The target is a bacterial DUF1653 domain-containing protein.

Target sequence: MTETEARALATHRHYKGGLYRVIGVARHSETEEAMIVYEHLWPHERGLWVRPAAMFNETLADGTPRFAPLDIPL

Starting nanobody, numbered sequentially along the chain like the target: QVQLVESGGGLVQAGGSLRLSCTASGRTSRIDDMAWFRQAPGKEREFLATVNWRSGSTYYMDSVKGRFTISRDKGKNTVYLQMDSLKPEDTAVYYCTASRHHDDDREYWGQGTQVTVSS

This is the structural model for those sequences.
Amino acid sequence: MTETEARALATHRHYKGGLYRVIGVARHSETEEAMIVYEHLWPHERGLWVRPAAMFNETLADGTPRFAPLDIPL
Amino acid sequence: QVQLVESGGGLVQAGGSLRLSCTASGRTSRIDDMAWFRQAPGKEREFLATVNWRSGSTYYMDSVKGRFTISRDKGKNTVYLQMDSLKPEDTAVYYCTASRHHDDDREYWGQGTQVTVSS
């Protein structure tokens, strides 16, 4: 998909510029840890991923969010 | 395992240019992106720019956009950082990285190359 198409769907931007859509929150079946379910849209191949919510919401050492929320388009 | 070797650092006058190179070797078939970070004295490492290995798409931090250009040569397994209009605040150790997944913290890191910009 193109960057323009992905930007229309994306909920977050990774600090390396990739566009992602958070689909929801799941619980790990064995640990019950909250897991963010999210889709990589662009520039790599589309894929469905999961990451612990704490890791998804973390900041890098310089304070940059790993995944920055995008504003809702007007 | 992936090994990364940076080169091209050095001393340059403000307003000048340098081109950094980083060559990847080893198990490079799963590299998803290559990127540049830097760390100035007394500061945390900061991300600068990345290139997607398959597509060639690039992304830059605002602080370097328009002055720095990342590119890749897939045949040589090499990524470049062309740095123009250099400023004293660009003085840092510059690191090359390679990632199997662009959102993965398990990046491979080079040893770094020093860039010093004098006024």
């Amino acid at each position: 998909m193109t960057e323009t198409e992905a930007r229309a769907l994306a909920t977050h931007r990774h600090y390396k510029g990739g566009l992602y859509r958070v689909i929801g929150v799941a619980r790990h079946s064995e640990t019950e840890e909250a897991m963010i379910v999210y889709e990589h849209l662009w520039p790599h191949e589309r894929g469905l991923w999961v990451r612990p919510a704490a890791m998804f919401n973390e900041t890098l050492a310089d304070g940059t969010p790993r995944f920055a929320p995008l504003d809702i388009p007007l | 395992q992936v090994q990364l070797v940076e080169s091209g650092g050095g001393l340059v006058q403000a307003g000048g240019s340098l081109r950094l190179s980083c060559t990847a070797s080893g198990r490079t078939s799963r590299i998803d992106d290559m990127a540049w970070f830097r760390q100035a004295p007394g500061k945390e490492r900061e991300f600068l720019a990345t290139v997607n290995w398959r597509s060639g798409s690039t992304y830059y931090m605002d602080s370097v956009k328009g002055r720095f250009t990342i590119s890749r040569d897939k045949g040589k397994n090499t990524v470049y950082l062309q740095m123009d209009s250099l400023k004293p605040e660009d003085t840092a150790v510059y690191y090359c990285t390679a990632s199997r997944h662009h959102d993965d913290d398990r990046e491979y890191w080079g040893q770094g190359t020093q860039v010093t910009v004098s006024s």

All structures and binding outcomes here are computed predictions, not measurements.

## Variant 1: Y59F + S99I

In the binder, Tyr59 of CDR2 lies against target Arg13, Lys16 and Gly17, while Ser99 of CDR3 hydrogen-bonds to target Lys16. The variant ranks lower than the starting design and cannot be placed reliably on the target. Both changes remove a hydroxyl near Lys16, but their effects cannot be separated.

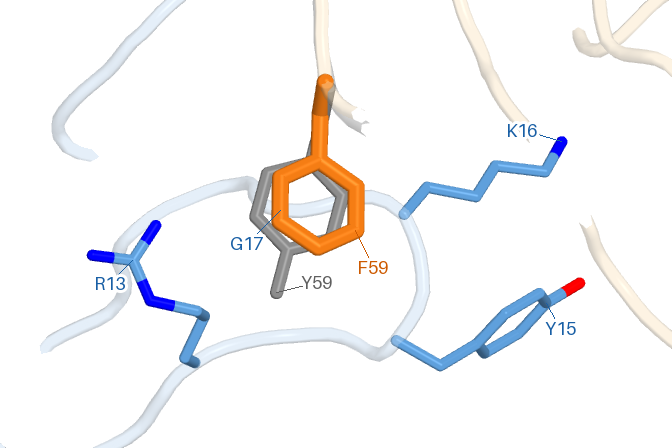
Y59F on the earlier design's pose, with the old side chain gray, the new one orange and target Arg13, Tyr15, Lys16 and Gly17 blue. Throughout, dashed lines are the polar contacts of just the one model drawn; the description keeps to bonds found in a majority of the models.

## Variant 2: S57K

Binder Ser57, in CDR2, rests against target Trp42. With lysine here, predicted binding is weaker, and no dependable binding mode emerges. A flexible, charged side chain may be a poor partner for this aromatic surface.

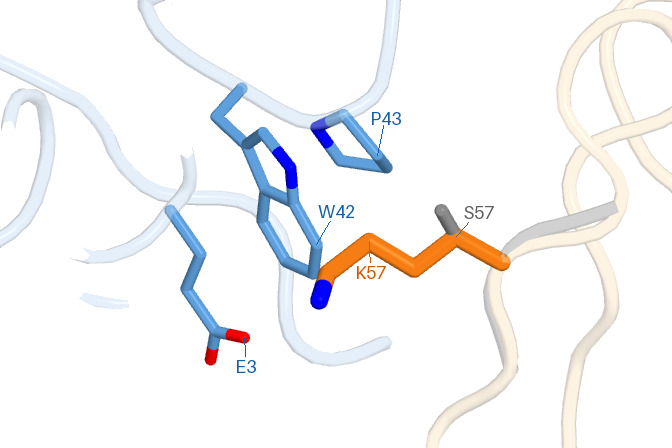
S57K on the earlier design's pose, with target Glu3, Trp42 and Pro43.

## Variant 3: S57F

The same serine beside target Trp42 becomes phenylalanine. The predicted gain is large, and this becomes the best design so far. The ring meets both Trp42 and Pro43 of the target, probably burying nonpolar surface that serine cannot cover. That appears to outweigh some lost contact of binder Asp32 and Asn52 with the target's Pro43–His44 loop.

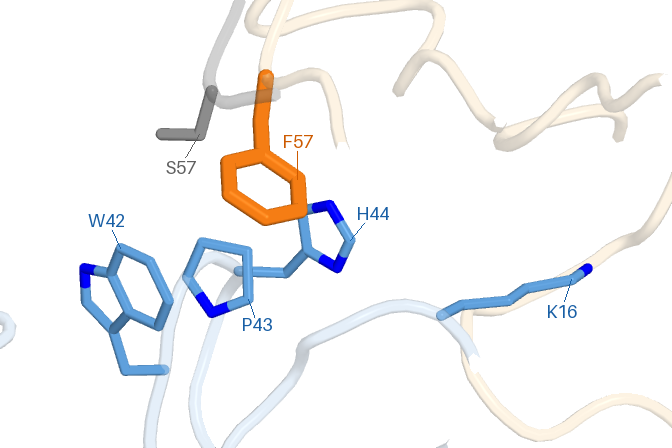
S57F with target Lys16, Trp42, Pro43 and His44.

## Variant 4: D33E + N52Y + D103R

Binder Asp33, in CDR1, forms a salt bridge with target Lys16, and Asn52, in CDR2, hydrogen-bonds to target His44. Asp103 of CDR3 sits among target His14, Tyr20, Tyr38 and Phe67 and pairs with Arg51 and Arg66. The combination underperforms in silico. Glu33 keeps its salt bridge and Tyr52 reaches the target's Lys16 backbone, but Arg103 only grazes Arg51. Charge reversal beside the target's arginines is the likeliest cause.

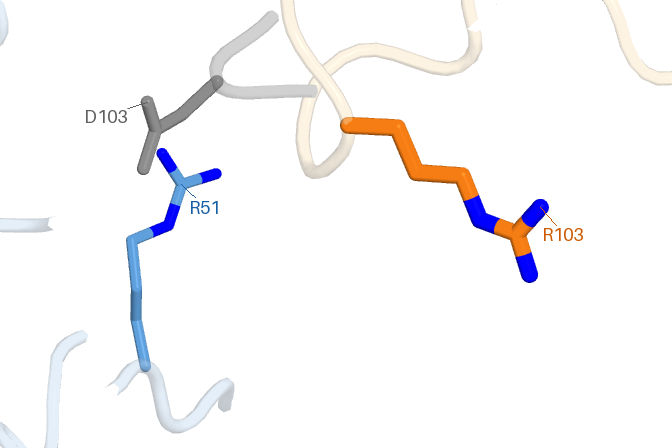
D103R beside target Arg51, with the old binder laid onto the new pose.

## Variant 5: N52F + H102P + E107I

Binder Asn52 bonds to target His44. In CDR3, His102 touches target His14, Lys16, Gly18, Tyr20, His40 and His44, whereas Glu107 just brushes Tyr15. Together the changes are predicted to stabilize the complex, and all are carried forward.

Phe52 spans target Lys16, Pro43 and His44, and binder Asp32 and Arg54 gain hydrogen bonds to His44. Pro102 retains only target His40 and a backbone bond to Tyr20, and Ile107 stays peripheral. Better nonpolar packing and a stiffer CDR3 are plausible explanations, though no change is tested alone.

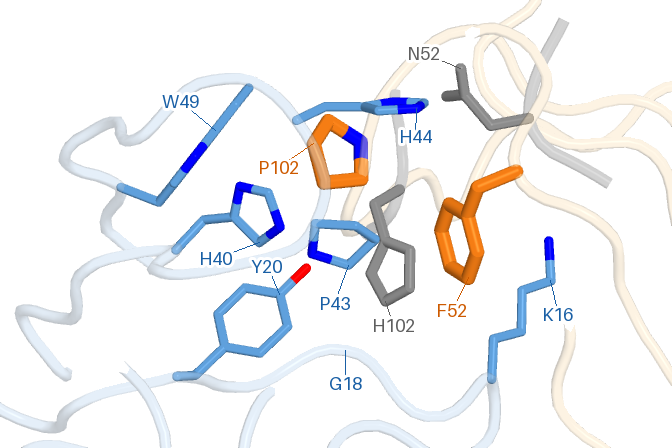
H102P and N52F with target Lys16, Gly18, Tyr20, His40, Pro43, His44 and Trp49.

## Variant 6: W53Q + Y59Q + D103E

Binder Trp53, in CDR2, makes slight contact with target His44, Tyr59 covers target Arg13, Lys16 and Gly17, and Asp103 fills the pocket by target Arg51 and Arg66. The variant ranks far lower than the best design so far, and its placement is uncertain. Glutamate preserves the charge, so its extra length or the loss of either aromatic ring may be responsible.

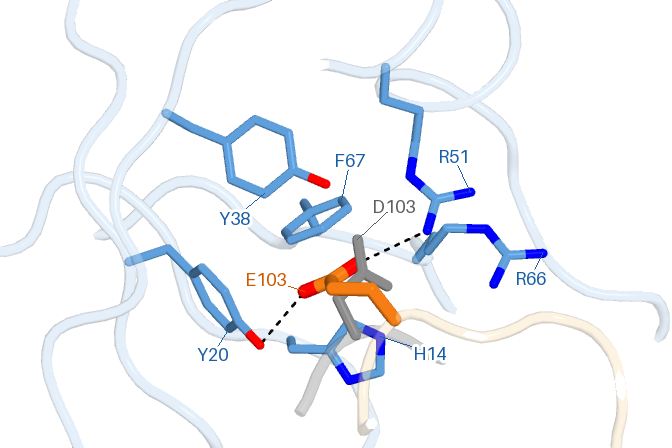
D103E with target His14, Tyr20, Tyr38, Arg51, Arg66 and Phe67.

## Variant 7: D33H + S55A + D105R

Binder Asp33 and CDR3's Asp105 form salt bridges with target Lys16 and Arg51, respectively, and Ser55 of CDR2 hydrogen-bonds to target His44. A large predicted loss follows. His33 hardly reaches Lys16, and Ala55 touches His44 without bonding to it. Arg105 finds target Glu58 but lies close to Arg51 and Arg66, so repulsion may compound the loss of polar contacts.

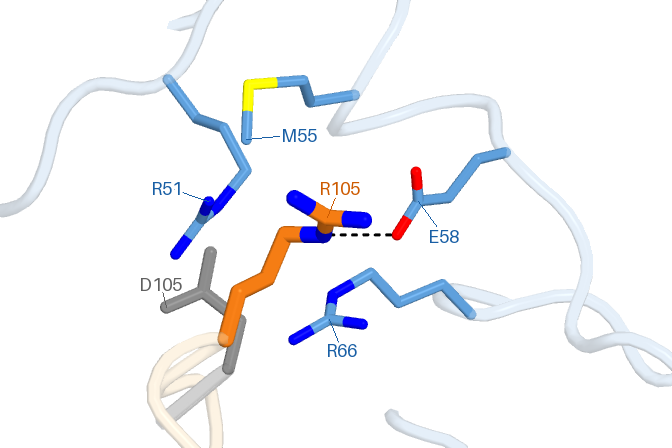
D105R with target Arg51, Met55, Glu58 and Arg66.

## Variant 8: D33F + S55N

These changes replace the binder's Asp33 salt bridge partner for target Lys16 and its Ser55 hydrogen-bond partner for target His44. Predicted binding is much weaker, with no credible arrangement of the complex. Phenylalanine cannot balance the lysine's charge, which is a likely cost, although the larger residue at 55 may contribute.

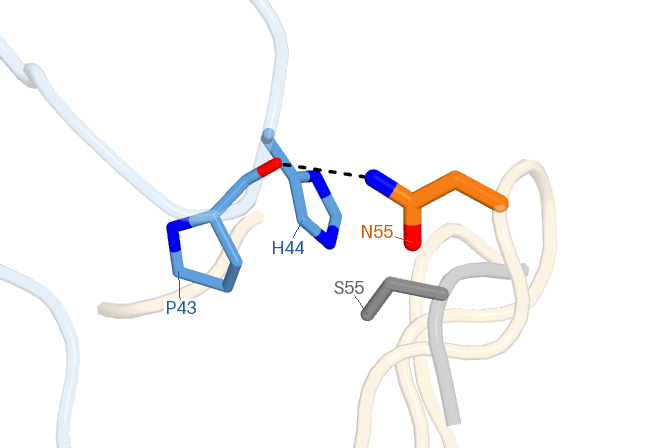
S55N with target Pro43 and His44.

## Variant 9: S55E

Binder Ser55, which bonds to target His44 through both backbone and side chain, is changed alone. Glutamate is predicted to destabilize the complex. It still hydrogen-bonds to His44, but binder Arg54 loses its own bond to that residue and Phe52 leaves target Lys16. The longer side chain seems to be accommodated at its neighbors' expense.

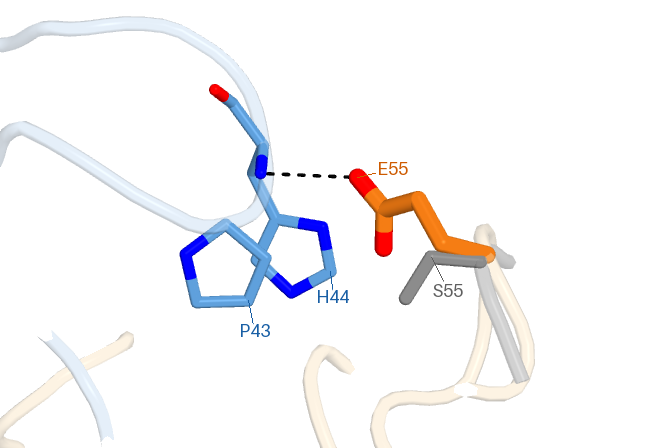
S55E with target Pro43 and His44.

## Variant 10: W53Y + S55T + D105R

Binder Trp53 skims target His44, Ser55 bonds to it, and Asp105 pairs with target Arg51. This variant ranks lower. Tyr53 has no persistent contact, Thr55 rests on target Pro43 instead of bonding to His44, and Arg105 sets a positive charge against Arg51. Binder Arg54 and Ser99 also lose hydrogen bonds to the target, so the cost is probably spread over several sites.

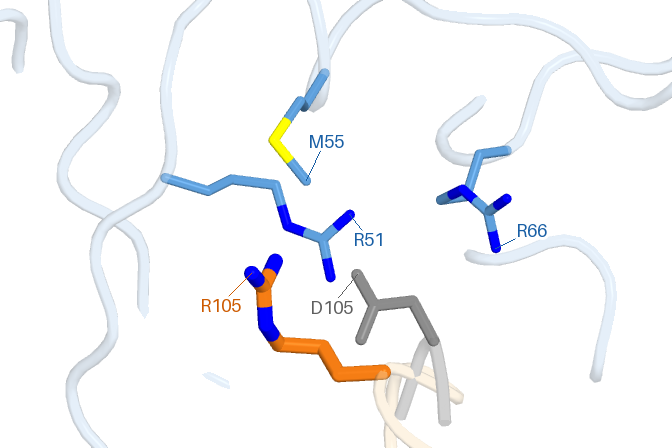
D105R with target Arg51, Met55 and Arg66.

## Variant 11: D32H + R54L + Y59L

Binder Asp32, in CDR1, and Arg54, in CDR2, both hydrogen-bond to target His44, and Arg54 also pairs with Glu45. Binder Tyr59 lies over target Arg13, Lys16 and Gly17. The variant underperforms badly in silico and yields no trustworthy pose. Leucine offers neither the polar bonds of arginine nor the flat face of tyrosine, and either loss could matter.

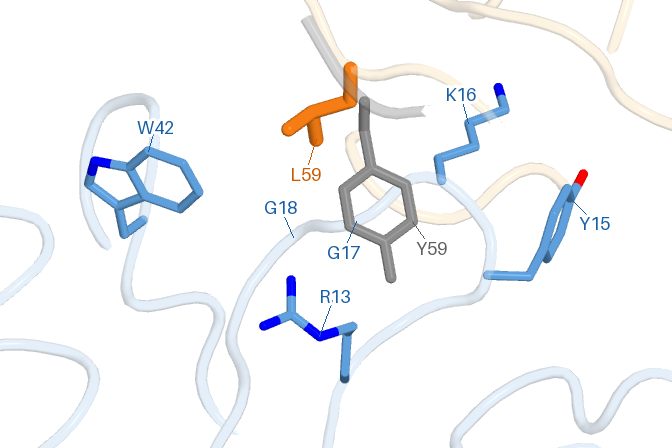
Y59L with target Arg13, Tyr15, Lys16, Gly17, Gly18 and Trp42.

## Variant 12: D32N + F52G

Binder Asp32 bonds to target His44 near the like-charged Glu45, and Phe52 bridges target Lys16, Pro43 and His44. The result is a predicted loss. Both new residues make only faint contact with His44, and binder Arg54 and Ser55 each give up a bond to it. Removing the ring probably loosens CDR2's hold, outweighing any relief of charge repulsion.

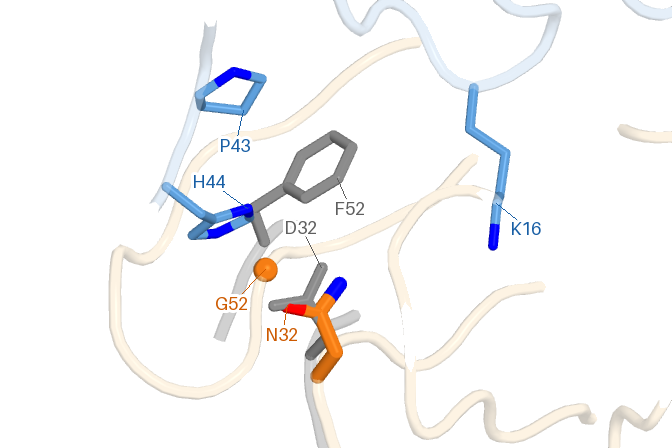
F52G and D32N with target Lys16, Pro43 and His44.

## Variant 13: F52W + F57Y + Y59N

These binder rings cover neighboring parts of the target: Phe52 meets Lys16, Pro43 and His44, Phe57 meets Trp42, and Tyr59 meets Arg13, Lys16 and Gly17. Predicted binding falls sharply. Trp52 and Tyr57 remain well engaged, while Asn59 touches only Lys16 and binder Asp32 loses its bond to target His44. The missing ring at 59 is a suspect, but the contacts do not fully explain so large a drop.

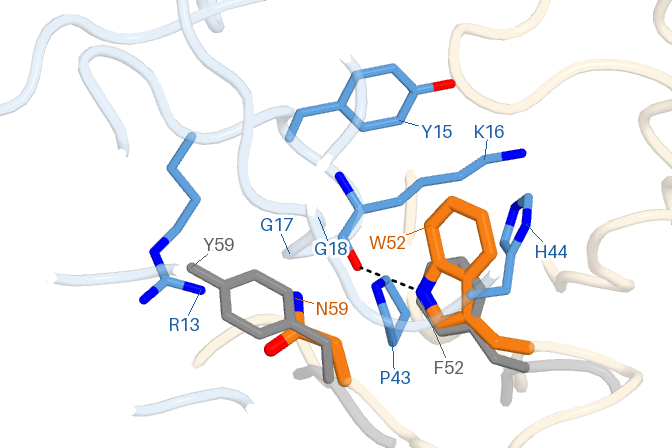
F52W and Y59N with target Arg13, Tyr15, Lys16, Gly17, Gly18, Pro43 and His44.

## Variant 14: R54K + S55N + D103E

Binder Arg54 and Ser55 hold target His44, Arg54 pairs with Glu45, and Asp103 pairs with target Arg51 and Arg66. Though conservative, the changes are predicted to destabilize the complex. Lys54 scarcely reaches Glu45, and Asn55 bonds to the target's Pro43 backbone instead of His44. Glu103 stays by target Tyr20 and Tyr38 but forms neither salt bridge, suggesting that geometry matters here as well as charge.

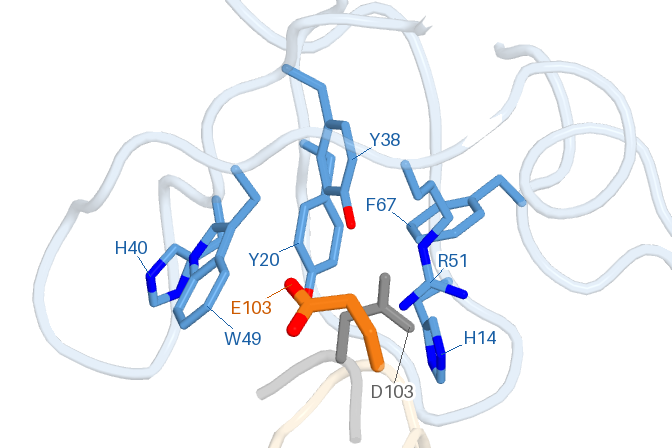
D103E with target His14, Tyr20, Tyr38, His40, Trp49, Arg51 and Phe67.

## Variant 15: R54K

Binder Arg54, the partner of target His44 and Glu45, now changes alone. The variant ranks lower than the best design so far. Lysine keeps only a marginal contact with Glu45, and binder Asp32 and Ser55 lose bonds to His44. Arginine's broad guanidinium group probably organizes this cluster in a way that an amine cannot.

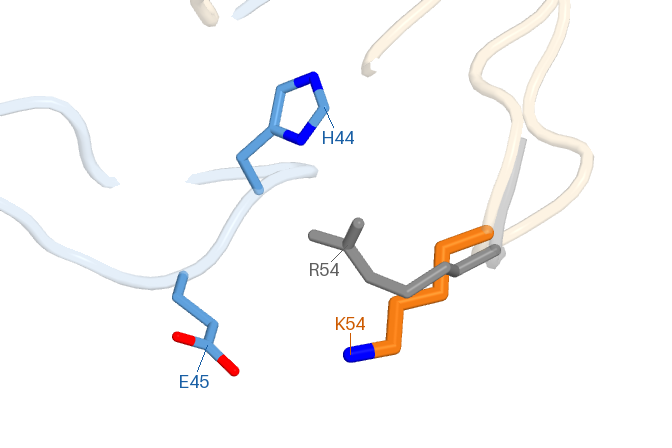
R54K with target His44 and Glu45.

## Variant 16: T50R + D105L

Binder Thr50, in CDR2, sits against target Lys16, and Asp105 pairs with target Arg51. The predicted loss is large, and the binder has no well-defined position. Arginine brings bulk and positive charge next to Lys16, a likely penalty, while leucine forfeits a salt bridge.

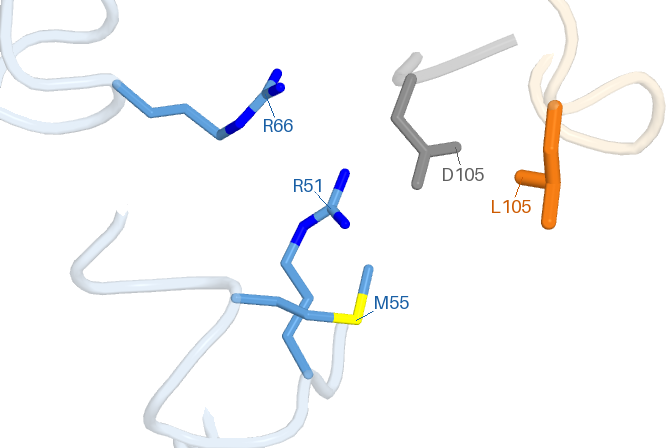
D105L on the earlier design's pose, with target Arg51, Met55 and Arg66.

## Variant 17: T50K + D103T

The binder's Thr50 contact with target Lys16 is altered along with Asp103, the partner of target Arg51 and Arg66. Predicted binding is far weaker, and the modelled complex is unreliable. Lys50 may crowd and repel Lys16, and Thr103 cannot offset the arginines' charge, so either could account for the result.

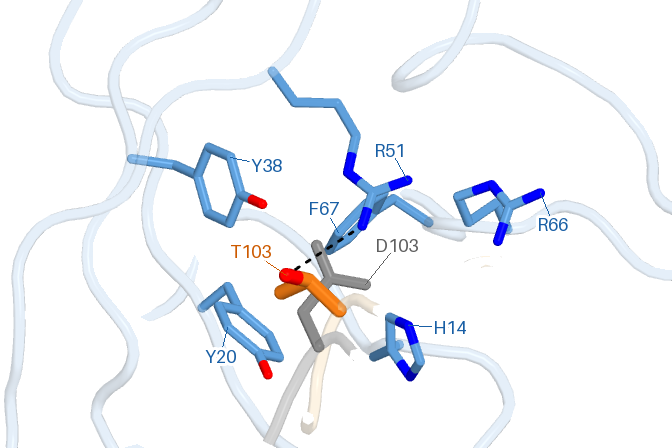
D103T with target His14, Tyr20, Tyr38, Arg51, Arg66 and Phe67.

## Variant 18: T50W

Binder Thr50, beside target Lys16, is replaced by a large but uncharged residue. This single change ranks far lower and leaves the pose unresolved. Since arginine, lysine and tryptophan here all accompany large predicted losses, lack of room is the simplest shared explanation.

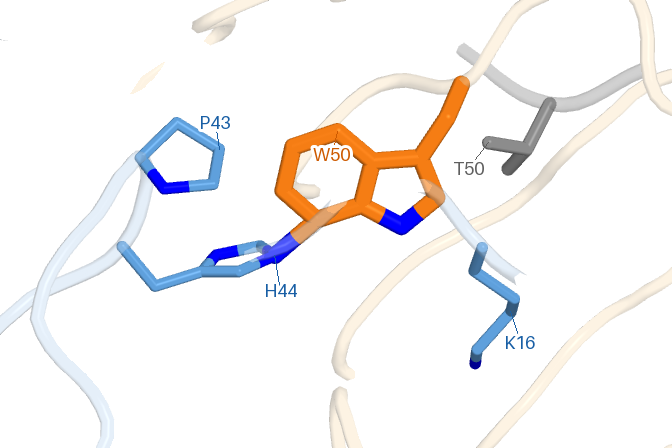
T50W with target Lys16, Pro43 and His44.

## Variant 19: Y59H + D105P

Binder Tyr59 lies against target Arg13, Lys16 and Gly17, and Asp105 forms a salt bridge with target Arg51. The pair outperforms the best design so far in silico and is kept.

His59 still covers Lys16 and Gly17, while Pro105 only skirts target Arg51 and Arg66. In the binder framework, Phe47 gains a backbone hydrogen bond to target Asp62, and Glu46 no longer sits near that like charge. Histidine may preserve a useful polar ring and proline may stiffen CDR3, but neither can be credited alone.

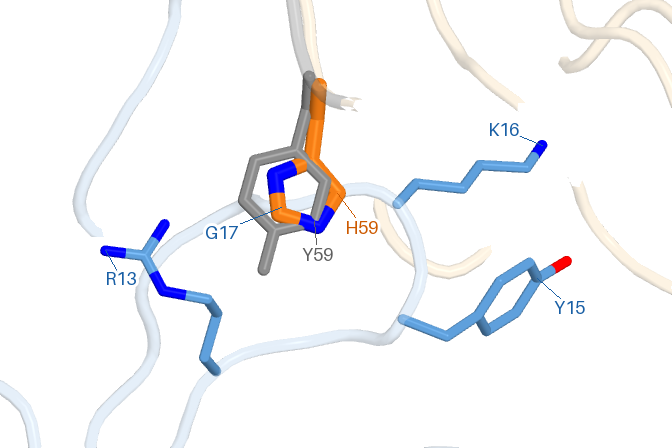
Y59H with target Arg13, Tyr15, Lys16 and Gly17.

## The final design and the target's preferences

The best design overall carries N52F + S57F + Y59H + H102P + D105P + E107I. It ranks far higher than the start, and its interface is predicted with confidence.

Final sequence: QVQLVESGGGLVQAGGSLRLSCTASGRTSRIDDMAWFRQAPGKEREFLATVFWRSGFTHYMDSVKGRFTISRDKGKNTVYLQMDSLKPEDTAVYYCTASRHPDDPRIYWGQGTQVTVSS

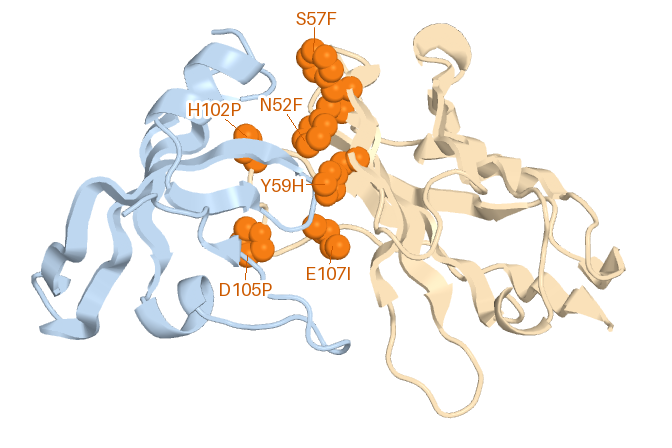
The final complex, with the target pale blue, the binder pale orange and side chains that differ from the start shown as orange spheres.

The predictions favor a binder that surrounds target Lys16 with an acid at position 33, a small residue such as threonine at 50 and a hydrogen-bonding serine at 99. Binder Phe37 and Phe47 support this site against target Tyr15. At binder position 59 they favor a polar ring, histidine or tyrosine, though every change there comes with others.

Along the target's Trp42–Glu45 stretch, they favor phenylalanines at binder positions 57 and 52, with the clearest evidence for 57. Binder Arg54 and Ser55, joined by Asp32, supply the hydrogen bonds to target His44. In CDR3, Asp103 is the preferred partner for the aromatic pocket by target Arg51 and Arg66, whereas the salt bridge from 105 appears dispensable and prolines are accepted at 102 and 105.

The predictions argue against bulk at binder position 50, lysine at 54 or 57, replacing Ser55 or Asp103, losing the acid at 33, and placing positive charge near the target's Lys16, Arg51 or Arg66.